Client: My target is a C-type lysozyme inhibitor domain-containing protein from Paracoccus: MRIALPALLLCLPAMAAHAESKTFTRTYACPNDMAFQAAFINAGDESFAVVTSDGHLVPLTIAVSGSGARYVSADGAVELWTKGPAATLGVRGENGDVMQTEECREMEPGTLPG

My starting antibody Fv is: VH: QVQLQESGPGLVKPSETLSLTCTVSGFSKLLTSWHWVRQAPGKGLEWLGVITSSGKILYNTPFTSRLTISVDTSKNQFSLKLSSVTAADTAVYYCARAFYSPIDHWGQGTLVTVSS VL: EIVLTQSPDFQSVTPKEKVTITCRASQSVDNYLHWYQQKPDQSPKLLIKHASTLQSGIPSRFSGSGSGTDFTLTINSLEAEDAATYYCQQSYSWPWTFGQGTKLEIK

Co-folded model of the target and the binder:
Amino acid sequence: MRIALPALLLCLPAMAAHAESKTFTRTYACPNDMAFQAAFINAGDESFAVVTSDGHLVPLTIAVSGSGARYVSADGAVELWTKGPAATLGVRGENGDVMQTEECREMEPGTLPG
Amino acid sequence: QVQLQESGPGLVKPSETLSLTCTVSGFSKLLTSWHWVRQAPGKGLEWLGVITSSGKILYNTPFTSRLTISVDTSKNQFSLKLSSVTAADTAVYYCARAFYSPIDHWGQGTLVTVSS
Amino acid sequence: EIVLTQSPDFQSVTPKEKVTITCRASQSVDNYLHWYQQKPDQSPKLLIKHASTLQSGIPSRFSGSGSGTDFTLTINSLEAEDAATYYCQQSYSWPWTFGQGTKLEIK
Repeated sequence: MRIALPALLLCLPAMAAHAESKTFTRTYACPNDMAFQAAFINAGDESFAVVTSDGHLVPLTIAVSGSGARYVSADGAVELWTKGPAATLGVRGENGDVMQTEECREMEPGTLPG
Repeated sequence: QVQLQESGPGLVKPSETLSLTCTVSGFSKLLTSWHWVRQAPGKGLEWLGVITSSGKILYNTPFTSRLTISVDTSKNQFSLKLSSVTAADTAVYYCARAFYSPIDHWGQGTLVTVSS
Repeated sequence: EIVLTQSPDFQSVTPKEKVTITCRASQSVDNYLHWYQQKPDQSPKLLIKHASTLQSGIPSRFSGSGSGTDFTLTINSLEAEDAATYYCQQSYSWPWTFGQGTKLEIK
């Protein structure tokens, strides 16, 4: 009843447990003719985002949220909040001010940001 | 701390091109736009143009034929060229950063005098 | 283009008094209206953002109000260091524009 369990189980779970990774990008149009892009990476049970505007990249990790998906930078200064096609981007400035976009919306694929 | 520093010649001859560079340090580019603003002696502030957060370049209407704004991301610099200058272009020139919406950081300004 | 008209152009005021400066936009700018202070030979400094939000590090005697087309900057109990030129600026649409300025002097 015991087992060959350790050897067989280790082989089976490793092969069976491999989850597909999914990556995709979105462009968000914001009020005031502002825009940013994000890449999303889902790797197993971990989720990440990278936000960019004009070539500046900020990596984010998924965090606890009550609604939608919330991504936070390592220093806590940048927060991306998404729900459906909508997103909000928050940034803590150099003097401690928190700035947050109004609701930004996903642009059609292939649309150039404005 | 965000720092913006204008550099370039303080004296330009009439009909020539005014050329300035803004060197930027100590900041995130996310949600940021980069502006040129000028102020003639004793006068108010005049907005010249912008590099938007998406990299688009826009000019104030009176300057569309004479003004060129460009960026060098490898040097963290953006530049202004104003062609065919006259005495009316004598001003203090500021580079500035807007964080999402308001301009929250200004360079110290550099006086450019257009004179023979 | 959105024109911003400030009032008054110039005001001589007594310390400790309340000062009110207005800015009128030629069309609605929602709350995308900001106030700057410029002392002689200095760069402008952001005081109030989005009509009424006080910028970090700015004394609480400064406040802003309004929306749409009519905006007010208020200085409660003027201090001597508040002698400066004040500008409103809209970020609602391109091109961004400034008011013509209001110069405050101390009596």

What is the site like?

Consultant: The target's strands offer hydrophobic Leu89, Val91 and Met99, while its loops carry polar Asn32, Asp33 and Glu102. I mark antibody residues as heavy or light, numbering each chain sequentially. All structures and binding effects here are computed, not measured.

Client: What about glutamine in place of heavy Lys56, asparagine in place of heavy Leu58 and arginine in place of heavy Tyr100?

Consultant: That mutant ranks lower than the start, which remains our template, the best design so far. Heavy Lys56 originally touches target Gly114, and heavy Tyr100 meets target Thr101 and Glu102. The mutant cannot be placed reliably, leaving the cause unclear.

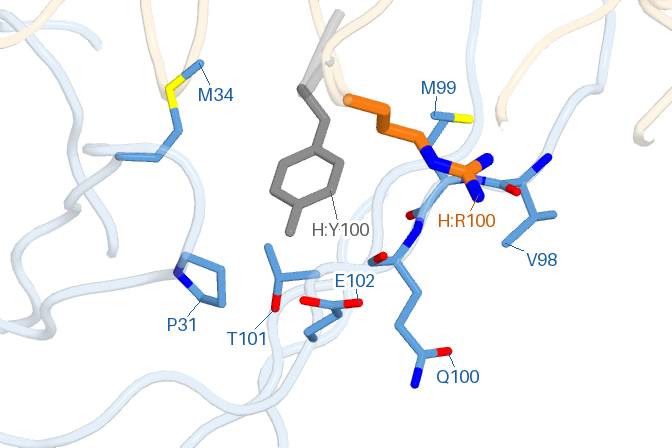
Arginine in place of heavy Tyr100 near target Thr101 and Glu102, with the old side chain gray, the new orange and the target blue. Dashes in these pictures mark polar contacts in a single prediction; the text counts only contacts that most of the models share.

Client: And tryptophan in place of heavy Asp104?

Consultant: Predicted binding is improved. This CDR-H3 aspartate has no lasting contact, whereas tryptophan lies against target Val91, Gly93, Val98 and Met99 and hydrogen-bonds to target Asp97. Its broad ring and NH donor plausibly suit a greasy patch with an acidic edge. It joins the template.

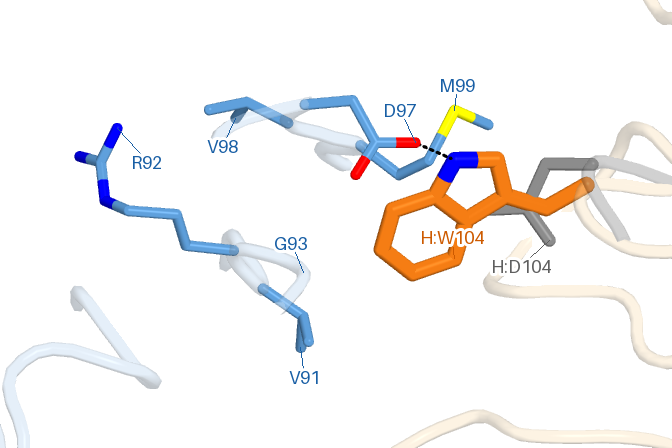
Tryptophan in place of heavy Asp104, with target Val91, Asp97 and Met99.

Client: Leucine in place of heavy Gly26, methionine in place of heavy Ser28 and aspartate in place of light Ser91?

Consultant: This underperforms in silico. Neither new hydrophobic side chain finds a steady partner. Light Asp91 keeps the backbone hydrogen bond to target Asn32, but packing against target Val58, Val98 and Glu102 weakens elsewhere.

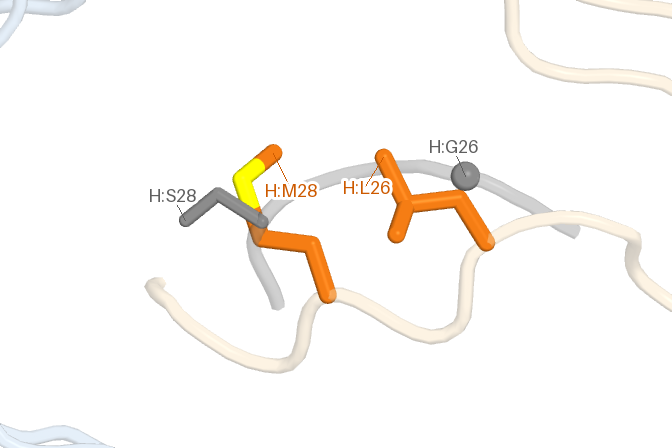
Leucine in place of heavy Gly26 and methionine in place of heavy Ser28.

Client: Tyrosine in place of heavy Ser54, with leucine in place of both heavy Tyr100 and heavy Trp104?

Consultant: Predicted affinity is far lower, and no dependable pose emerges. Removing two well-packed rings and the hydrogen bond to target Asp97 may be responsible, though the three changes cannot be separated.

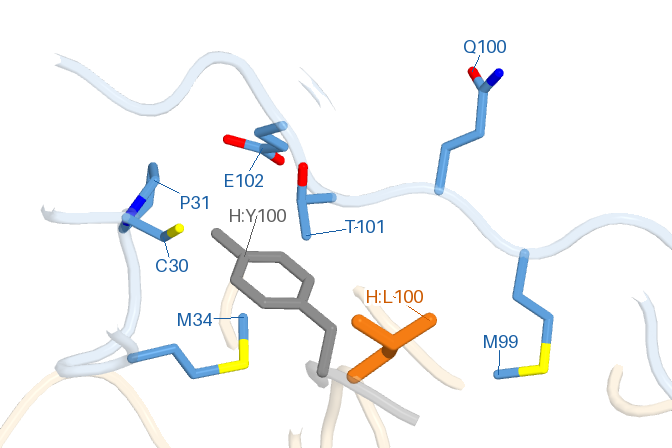
Leucine in place of heavy Tyr100, with target Pro31, Met34 and Thr101.

Client: Valine in place of heavy Leu30?

Consultant: It scores below the template. This CDR-H1 leucine nestles among target Val51, Val58, Val78 and Leu89. Shorter valine may not reach as well, but the mutant's placement is uncertain.

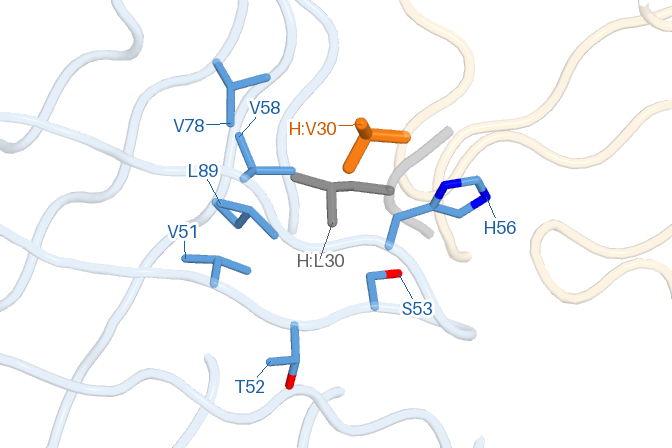
Valine in place of heavy Leu30, with target Val51, Val58, Val78 and Leu89.

Client: Serine in place of heavy Tyr100?

Consultant: That outperforms the template in silico and is kept. Serine gives up the ring's contacts with target Cys30, Pro31 and Met34 but still touches target Thr101. It and heavy Ser101 now hydrogen-bond to target Glu102, and heavy Lys56 forms a salt bridge with target Asp33. A small hydroxyl side chain may let these polar partners settle together.

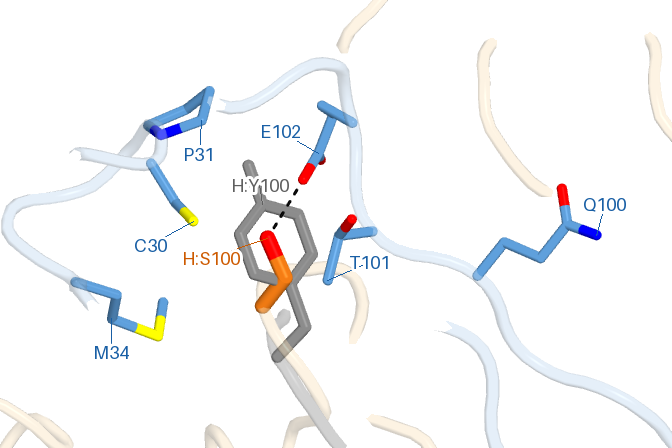
Serine in place of heavy Tyr100, with target Thr101 and Glu102.

Client: Valine in place of heavy Leu30, plus methionine in place of both heavy Thr52 and light Tyr92?

Consultant: Predicted binding is reduced. The methionines touch what their predecessors do, but valine loses target Val51 and Thr52, and heavy Leu31 loses its backbone bond to target Ser53. That again suggests insufficient reach.

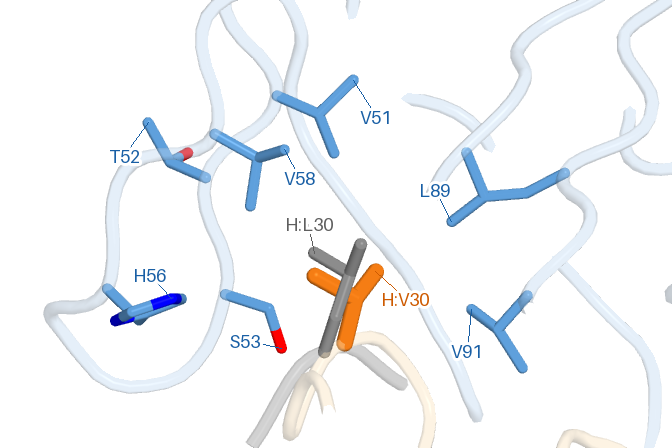
Valine in place of heavy Leu30, with target Val51, Ser53 and Leu89.

Client: Asparagine in place of heavy Gly26, glycine in place of heavy Leu31 and serine in place of light Asp30?

Consultant: This ranks higher, and all three carry forward. Heavy Gly31 sheds leucine's packing with target Ala35, Phe36 and Leu89, yet retains the backbone bond to target Ser53. Heavy Thr52 now reaches target Asp33, and heavy Phe99 reaches target Met34, perhaps through reduced crowding. The other changed positions make no steady contact, but may still contribute.

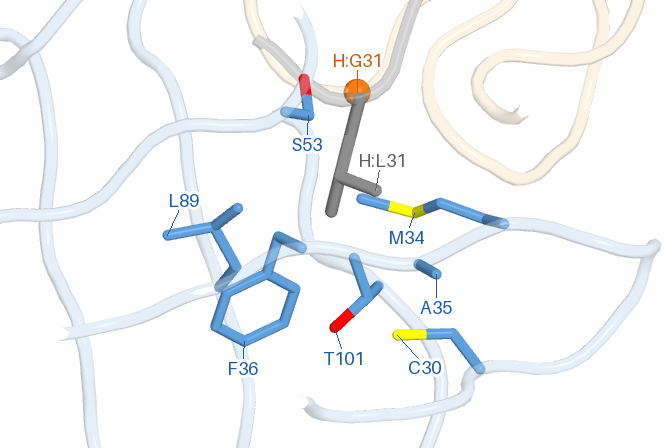
Glycine in place of heavy Leu31, with target Ala35, Phe36 and Ser53.

Client: Proline in place of heavy Ile57, leucine in place of heavy Ile103 and arginine in place of light Tyr32?

Consultant: The mutant scores below the template. Arginine adds a salt bridge to target Glu102, but heavy Pro102 loses target Met99 and heavy Trp104 loses target Val91. The heavy changes, neither in steady contact, might disturb loop shape.

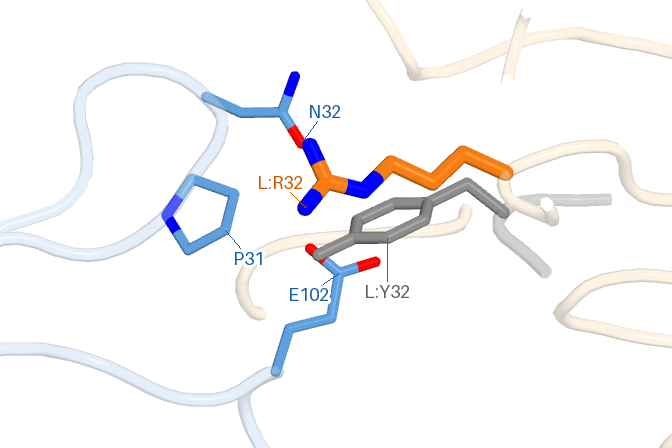
Arginine in place of light Tyr32, with target Pro31 and Glu102.

Client: Aspartate in place of light Ser91, alone?

Consultant: Predicted binding is greatly reduced. This CDR-L3 position keeps its backbone bond to target Asn32, but heavy Ser100 and Ser101 lose their bonds to target Glu102, the former turning to target Pro31 and Asn32. Negative charge probably sits poorly near these acidic loops.

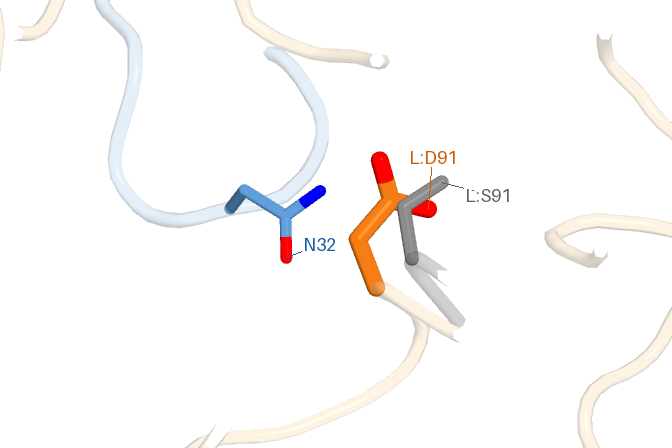
Aspartate in place of light Ser91, with target Asn32.

Client: Valine in place of heavy Ser100, threonine in place of heavy Ser101 and isoleucine in place of light Tyr32?

Consultant: It ranks far lower. All three original residues engage target Glu102, the serines through hydrogen bonds. Branched, greasier replacements may suit that carboxylate badly, although there is no trustworthy pose to confirm it.

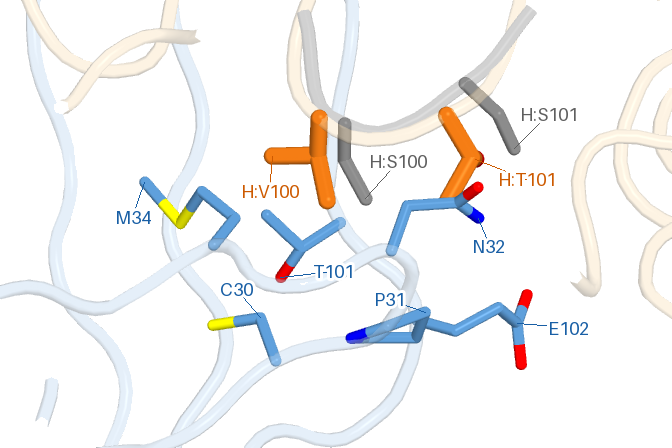
Valine in place of heavy Ser100 and threonine in place of heavy Ser101, with target Thr101 and Glu102.

Client: Proline in place of heavy Ser28, arginine in place of light Tyr32 and tyrosine in place of light Trp94?

Consultant: Predicted affinity is higher, making this the template. Light Tyr94 trades tryptophan's hydrogen bond to target Asp33 for one to the backbone of target Asn32, while heavy Thr52 and Ser54 take over bonding to that aspartate. Arginine rests against target Pro31 and Glu102 like tyrosine, and proline has no steady contact. The rearranged network may outweigh a lost bond between heavy Ser100 and target Glu102, but no single change can be credited.

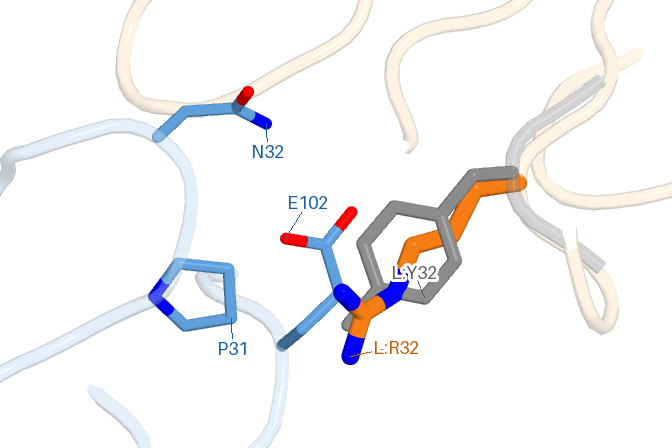
Arginine in place of light Tyr32, with target Pro31, Asn32 and Glu102.

Client: Isoleucine in place of heavy Leu30, methionine in place of heavy Phe99 and tyrosine in place of light Lys49?

Consultant: Together they underperform in silico. The pose shifts: methionine keeps phenylalanine's partners, while isoleucine exchanges target Leu89 for target Val51, Thr52 and Ser53. Tyrosine loses the framework lysine's contact with target Met99 and its bond to the backbone of target Val98.

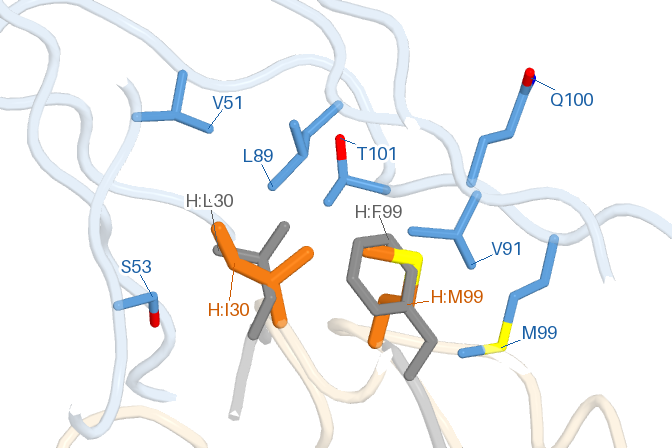
Methionine in place of heavy Phe99 and isoleucine in place of heavy Leu30, with target Val51, Leu89 and Met99.

Client: Isoleucine in place of heavy Thr32?

Consultant: Predicted affinity is lower. Neither residue steadily touches the target. Light Lys49 slips off target Met99, but the contacts do not explain why.

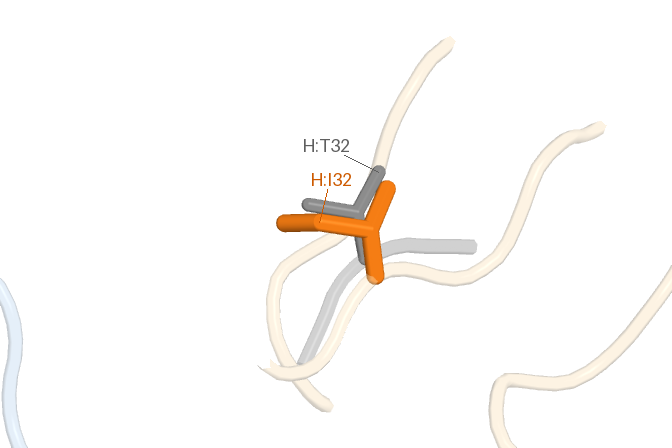
Isoleucine in place of heavy Thr32.

Client: Alanine in place of heavy Leu30, glycine in place of heavy Ser100 and threonine in place of light Ser91?

Consultant: That scores far below the template. Alanine loses target Val58, Val78 and Leu89, and glycine loses target Thr101, while threonine preserves the backbone bond to target Asn32. Lost packing is the likeliest cause.

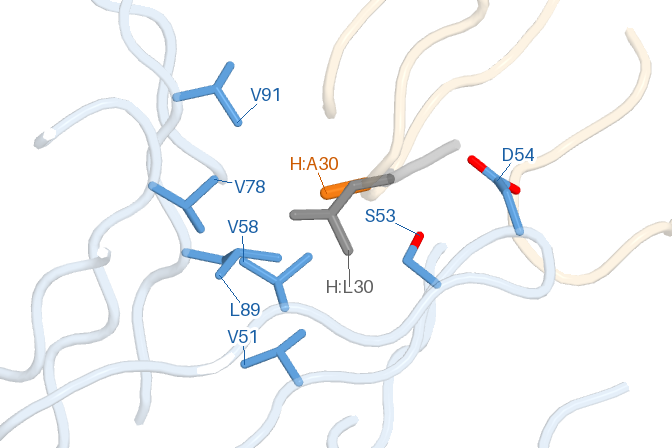
Alanine in place of heavy Leu30, with target Val58, Val78 and Leu89.

Client: Which design is best overall?

Consultant: The current template, whose predicted binding is far better than the start's. It carries heavy Asn26, Pro28, Gly31, Ser100 and Trp104, with light Ser30, Arg32 and Tyr94: VH: QVQLQESGPGLVKPSETLSLTCTVSNFPKLGTSWHWVRQAPGKGLEWLGVITSSGKILYNTPFTSRLTISVDTSKNQFSLKLSSVTAADTAVYYCARAFSSPIWHWGQGTLVTVSS VL: EIVLTQSPDFQSVTPKEKVTITCRASQSVSNRLHWYQQKPDQSPKLLIKHASTLQSGIPSRFSGSGSGTDFTLTINSLEAEDAATYYCQQSYSYPWTFGQGTKLEIK

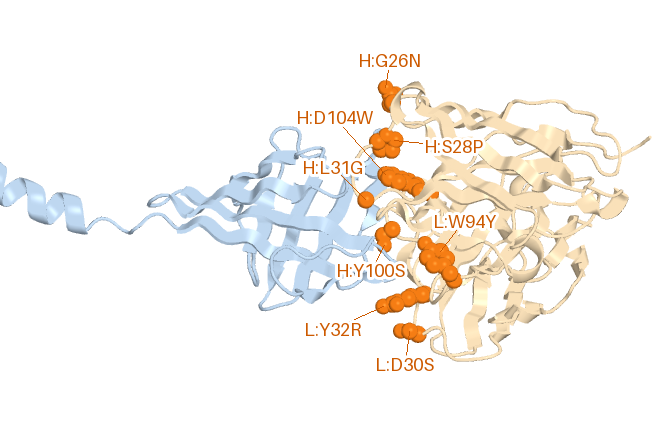
The final complex, with the target pale blue, the binder pale orange and changed side chains as orange spheres.

Client: What does this target want from a binder?

Consultant: The predictions favor substantial hydrophobic side chains on the strands: heavy Leu30 against target Val58, Val78 and Leu89, and heavy Phe99 and Trp104 over target Val91 and Met99, with tryptophan also bonding to target Asp97.

At the loops they favor polar partners: small serines at heavy 100 and 101 beside target Thr101 and Glu102, heavy Thr52, Ser54 and Lys56 around target Asp33, and light Ser91, Tyr94 and Trp96 at target Asn32.

They disfavor shortening heavy Leu30, aspartate at light 91 and isoleucine at heavy 32. Combined changes also suggest keeping light Lys49 and avoiding branched, greasy side chains around target Glu102.